Researcher: The target is an alpha/beta fold hydrolase from Actinomycetes: AERHPDLVAALVLTGVTTTTPREVQWITRDVGRLFPPEWARFRAGAPEADGDGSLVDAYARLLADDDPAVREKAALDWCEWEDSHVNLGPEPRHRLVAATPEFRMCFARLVTHYWRHAAWRAEGELLSGVAEIAHIPAVLIHGRLDVSGPPDIAWQLAQRWPAAQLHIVPGMGHESGGAMGALGVEALDTFAAL

The starting design is a 94-residue minibinder: GEERVSFYAVTFSGIVVLSLVEIEGNPGRFIAVLQFSPDPPDLSPDSTYDDVRRLIADDFSVLAVAIVNKDVSNFSEVFRLLSSFSGLVVRPER

Where do they meet?

Modeller: The binder's fourth strand pairs with the target's strand around A9 to V12, and its side chains cover hydrophobic patches near target L13, L110 and L188. All structures and binding effects here are computed, not measured.

Researcher: Binder F85, in the second helix, nestles among target L13, V16, L126, I133, L157 and W161. How does F85I affect affinity?

Modeller: Predicted affinity falls sharply, and no reliable bound pose emerges. Isoleucine is shorter and branches near the backbone, so it probably cannot fill this pocket.

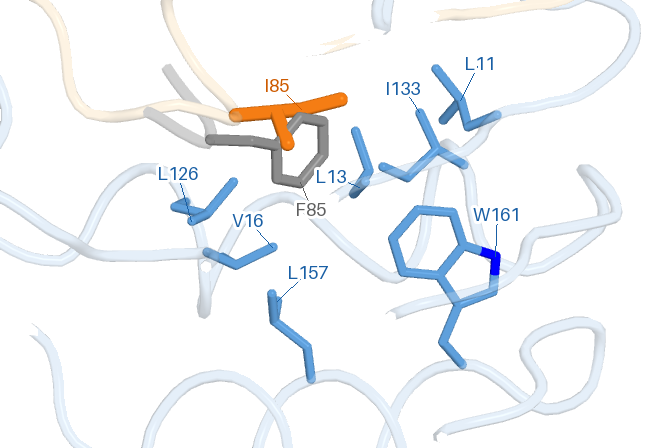
F85I near target L13, V16, L157 and W161, with the old side chain gray, the new one orange and target residues blue. In every panel, a dashed line is a polar contact in that particular model; the discussion ignores those that don't recur across predictions.

Researcher: Binder V10, in the first strand, has no steady target contact. Suppose we introduce V10F?

Modeller: Binding would likely improve, so this candidate becomes the current lead. F10 makes no steady contact either, and binder S13 loses its packing against target C106. The contacts don't explain the gain.

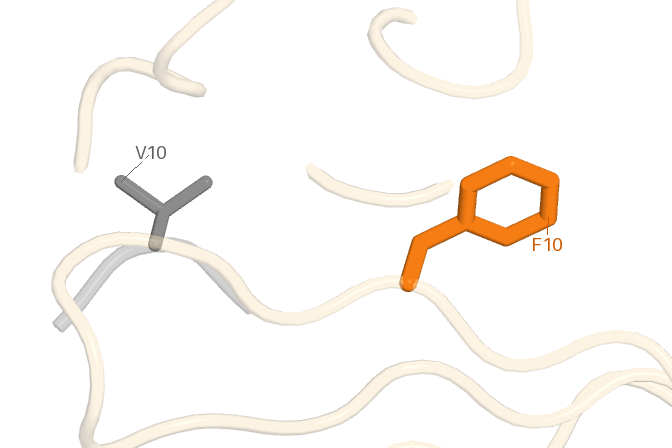
V10F, with no target residue close enough to draw.

Researcher: Binder F85 still occupies its hydrophobic pocket. Does F85Y bind more tightly than the current lead?

Modeller: No, far less tightly by prediction, with no dependable pose. The ring remains, but its hydroxyl may be crowded or lack a polar partner. With the isoleucine result, that suggests the pocket selects for both shape and nonpolar character.

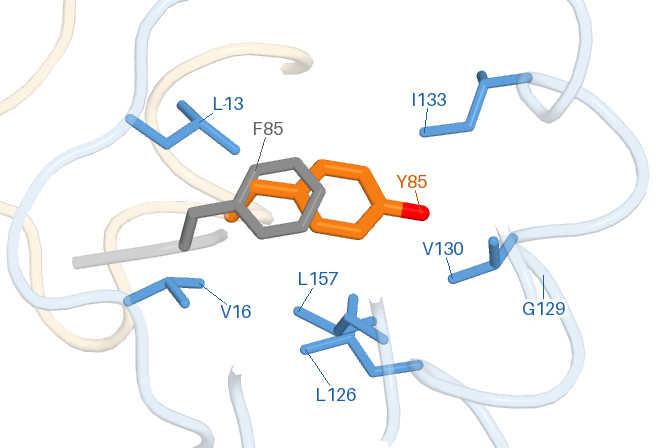
F85Y near target L13, V16, I133 and L157.

Researcher: Binder I15, in the second strand, lies against target C106 and L110. Could I15D give a tighter hold?

Modeller: No, the predicted hold stays similar. D15 keeps only C106, while binder D58 gains a salt bridge to target R95 and binder I67 reaches target A192. Those gains may offset the loss.

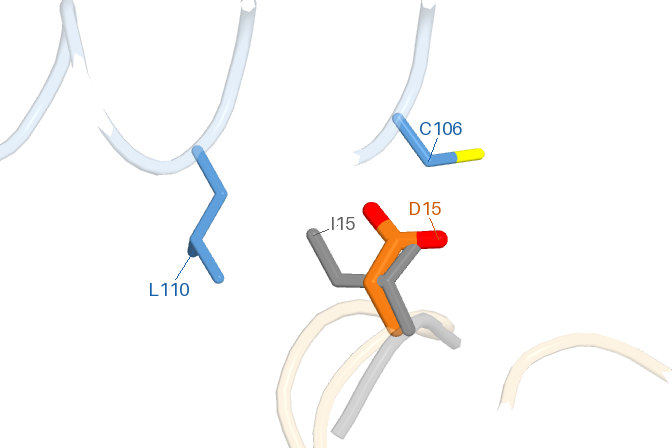
I15D beside target C106 and L110.

Researcher: In the binder's loops, P38 has no steady contact and V89 rests on target R121. What does P38E+V89L do to affinity?

Modeller: It raises predicted affinity, and both swaps join the current lead. E38 packs against target F103, while L89 grazes target T19, Y114 and A118. The longer side chains may reach more surface, but neither swap can be credited alone.

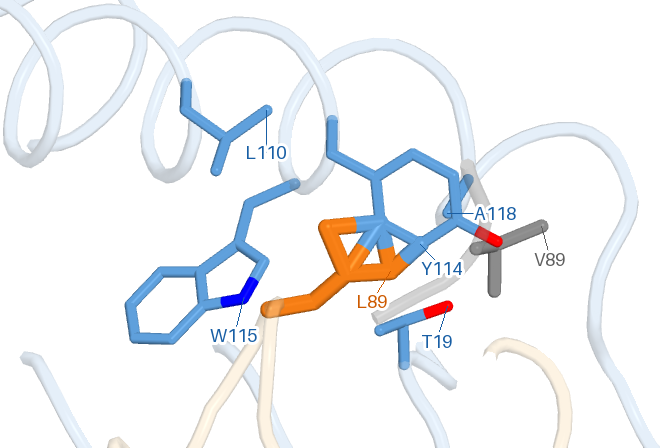
V89L near target T19, Y114 and A118.

Researcher: Binder R53, in the first helix, touches target V185 and forms a salt bridge with D189. Binder S84, in the second, brushes target T17 and L126. What is the effect of R53L+S84V?

Modeller: Computed affinity drops steeply, and the pose becomes uncertain. Leucine cannot make the salt bridge, and valine is less suited to a helix than many residues. Either could be responsible.

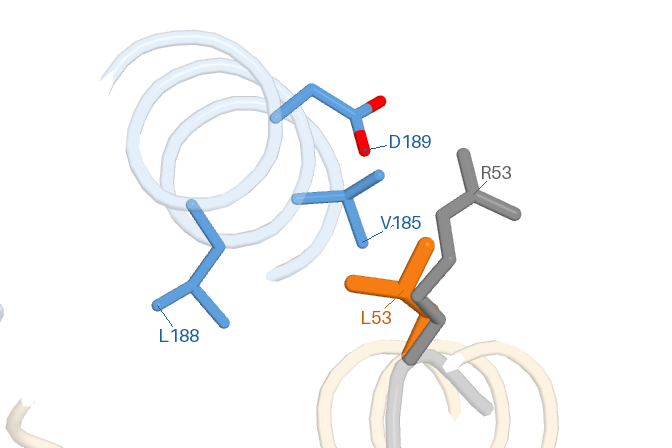
R53L near target V185, L188 and D189.

Researcher: Binder R91 and P92, in the tail, make no steady contacts. Suppose we introduce R91G+P92L?

Modeller: Binding would probably weaken greatly. Neither new residue gains a steady contact, and binder I15 loses target L110. Adding glycine and removing proline may loosen the tail, though the contacts leave the cause unclear.

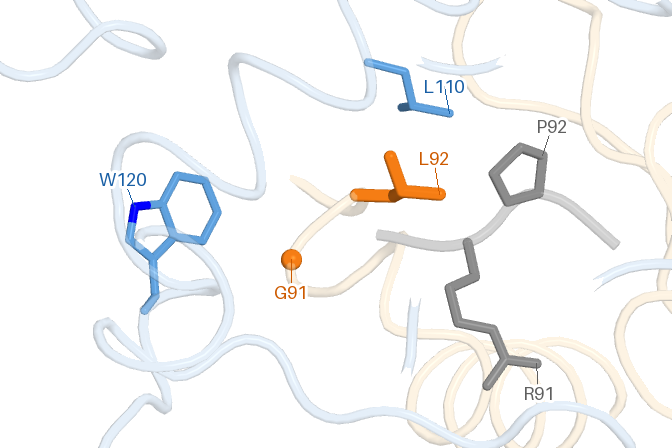
R91G+P92L near target L110 and W120.

Researcher: Starting again from that unengaged R91, does R91K bind more tightly than the current lead?

Modeller: No, about as tightly in the model, so R91 stays. K91 meets target W120, and binder G87 gains a backbone hydrogen bond to target T19, without evident benefit. Lysine keeps a long, positive side chain, which may explain the tolerance.

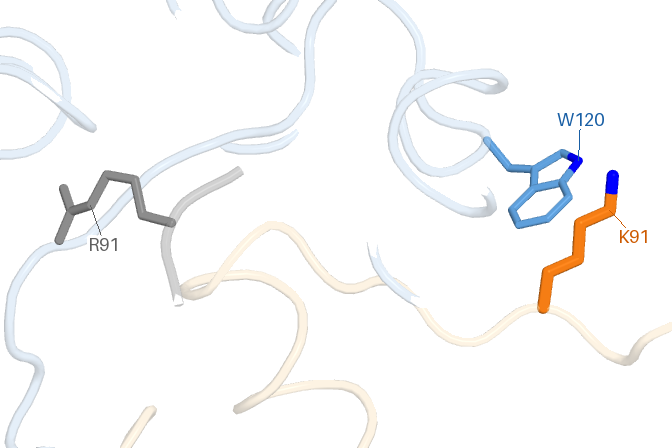
R91K beside target W120.

Researcher: Binder E38 sits against target F103. Could E38D give a tighter hold?

Modeller: No, the expected hold is much the same, and E38 stays. Aspartate still touches F103, so the extra carbon seems unnecessary for that contact.

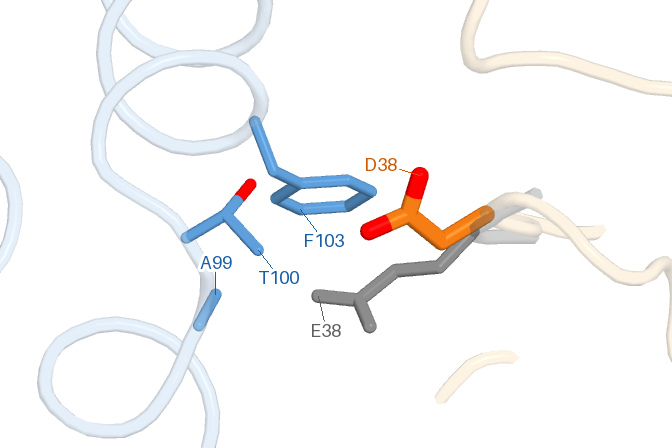
E38D near target A99, T100 and F103.

Researcher: Binder S13, in a loop, only skims target C106 and L110. What does S13I do to affinity?

Modeller: It lowers predicted affinity considerably. Yet I13 packs against target C106, R109 and L110, and binder L88 gains target Y114. The added contacts don't account for the loss; perhaps a bulky, branched residue strains this loop.

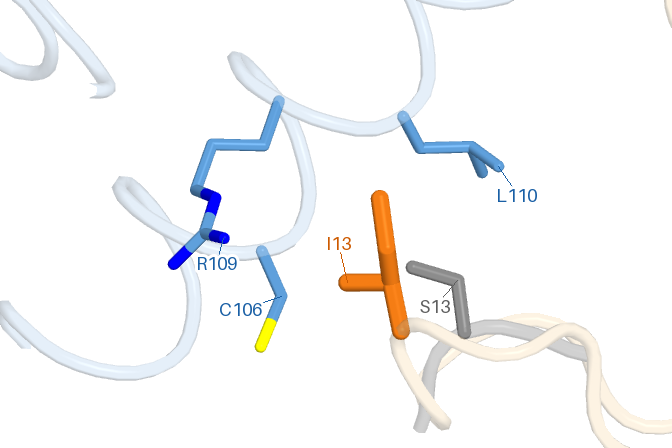
S13I near target C106, R109 and L110.

Researcher: Binder F36, in the third strand, meets target F103 and F107. How does F36V affect affinity?

Modeller: Predicted affinity decreases. Valine keeps F103 but loses F107, probably because it is too small to span both rings.

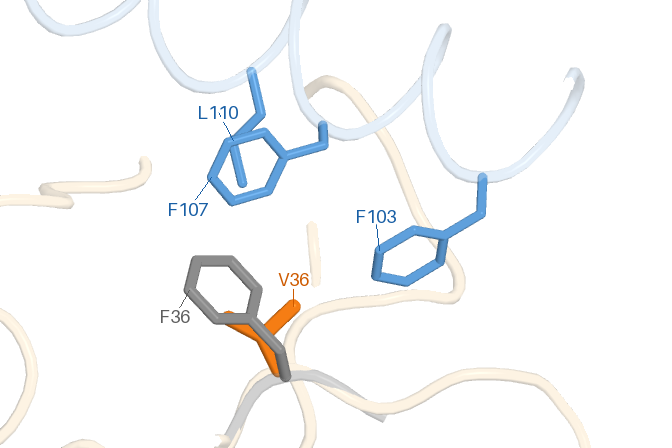
F36V near target F103, F107 and L110.

Researcher: Binder E93, near the chain's end, has no steady contact. Suppose we introduce E93P?

Modeller: Binding would likely improve, making this candidate the current lead. P93 has no steady contact either. Proline might stiffen the tail, or removing the charge might help, but the interface offers no explanation.

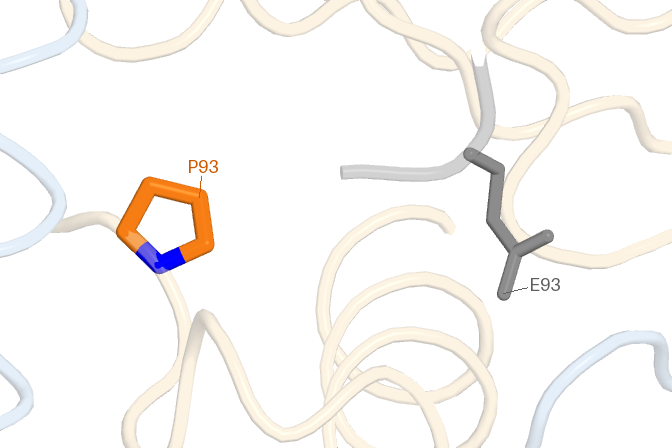
E93P, with no target residue near enough to show.

Researcher: Binder L81, in the second helix, packs against target V8, L11 and I133. Does L81A bind more tightly?

Modeller: No, it is predicted to bind far less tightly. Alanine loses those contacts, and binder I23 and I67 both lose target A192. Removing leucine probably leaves a hydrophobic gap and shifts how the binder sits.

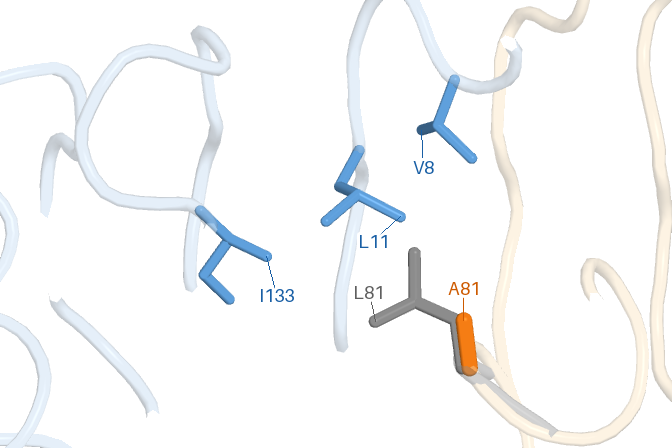
L81A near target V8, L11 and I133.

Researcher: Binder Y49, in the first helix, touches target L188 and A192 and hydrogen-bonds to D189 and the L188 backbone. Could Y49I give a tighter hold?

Modeller: No, the modelled hold stays similar, and Y49 remains. I49 retains only the L188 packing. Meanwhile binder V52 reaches target L188, binder I56 meets target G181, and binder F60 hydrogen-bonds through its backbone to target S176. That adjustment may compensate for the lost bonds.

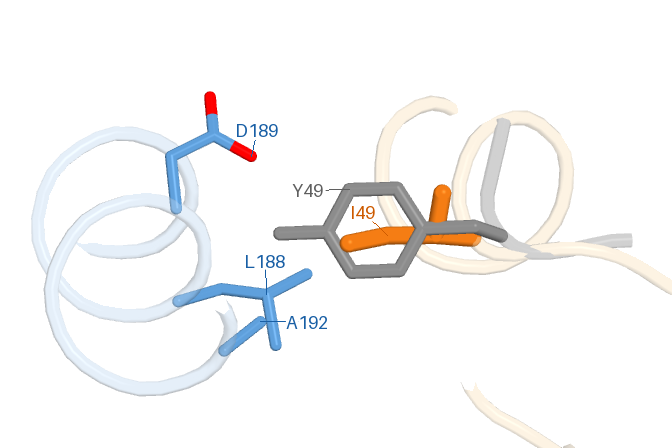
Y49I near target L188, D189 and A192.

Researcher: Binder F36 contacts target F103 and F107, and binder L81 contacts target V8, L11 and I133. What does F36P+L81A do?

Modeller: It lowers computed affinity drastically, leaving no trustworthy pose. L81A was already very costly alone. Proline removes the ring and may disrupt the strand, but its share cannot be separated.

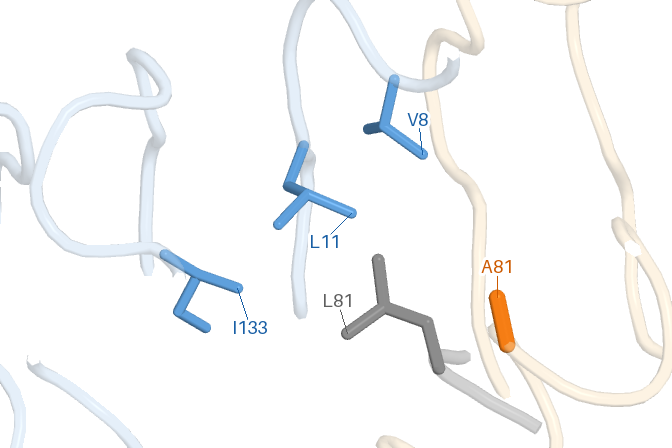
L81A, from F36P+L81A, near target V8, L11 and I133.

Researcher: Binder D59, in a loop, lightly touches target R95 and E175 to G177. Binder A66, in the pairing strand, grazes target V8, A10 and L11. What is the effect of D59R+A66S?

Modeller: Predicted affinity decreases greatly. R59 hydrogen-bonds to target T14 and packs against it, S176, M180 and G181. S66 meets target L11, and binder Y49 loses its bond to the target L188 backbone. Burying a charge or a hydroxyl may cost more than these contacts return, though the swaps aren't separated.

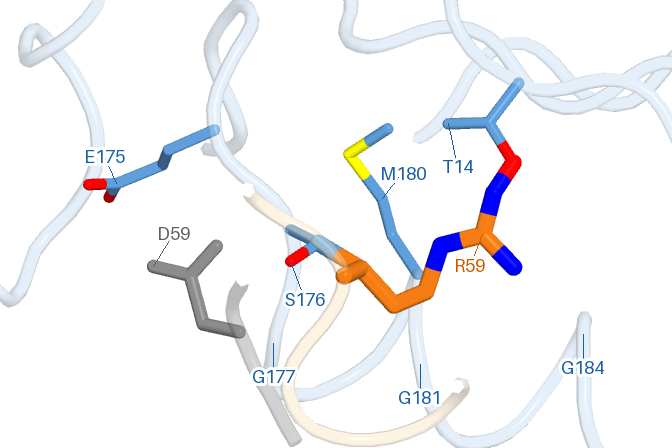
D59R near target T14, S176, M180 and G181.

Researcher: Binder F12, in the first strand, lies on target L110 and Y114. Binder R29, in the third, hydrogen-bonds to the target L194 backbone. Suppose we introduce F12I+R29P?

Modeller: Binding would probably weaken. I12 only brushes the ring's former partners, P29 makes no steady contact, and binder Y49 again loses its bond to the target L188 backbone. Reduced packing, lost hydrogen bonds or a proline-distorted strand could each contribute.

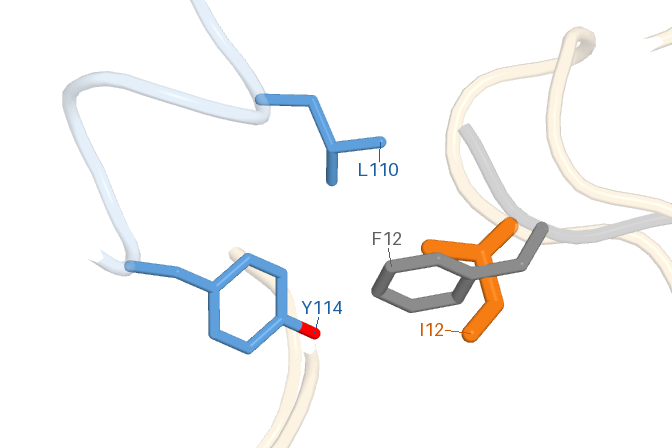
F12I beside target L110 and Y114.

Researcher: Which design comes out best overall?

Modeller: The one carrying V10F+P38E+V89L+E93P, predicted to bind far better than the start, with a confidently modelled interface: GEERVSFYAFTFSGIVVLSLVEIEGNPGRFIAVLQFSEDPPDLSPDSTYDDVRRLIADDFSVLAVAIVNKDVSNFSEVFRLLSSFSGLLVRPPR

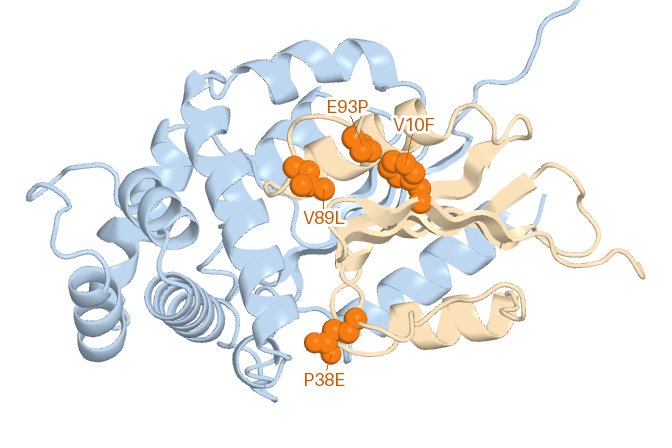
The final complex, with the target pale blue, the binder pale orange and the changed side chains as orange spheres.

Researcher: What does this target want from a binder?

Modeller: The predictions favor hydrophobic side chains that fit their patches: phenylalanine at binder 85 in the pocket around target L13 and W161, leucine at 81 against target V8, L11 and I133, and an aromatic ring at 36 across target F103 and F107. Binder V65, I67 and N69 supply backbone pairing, though none was varied. Keeping binder F12 and R53 looks prudent, on evidence from paired swaps only.

Binder positions 15, 38, 49 and 91 each tolerate the single alternative tried on its own. The predictions also favor F10, P93 and the E38 and L89 pair, although the first two make no steady target contact. They argue against shrinking the hydrophobic anchors, adding a hydroxyl at 85, placing isoleucine at 13, or combining glycine at 91 with leucine at 92. More contacts alone do not ensure better predicted binding.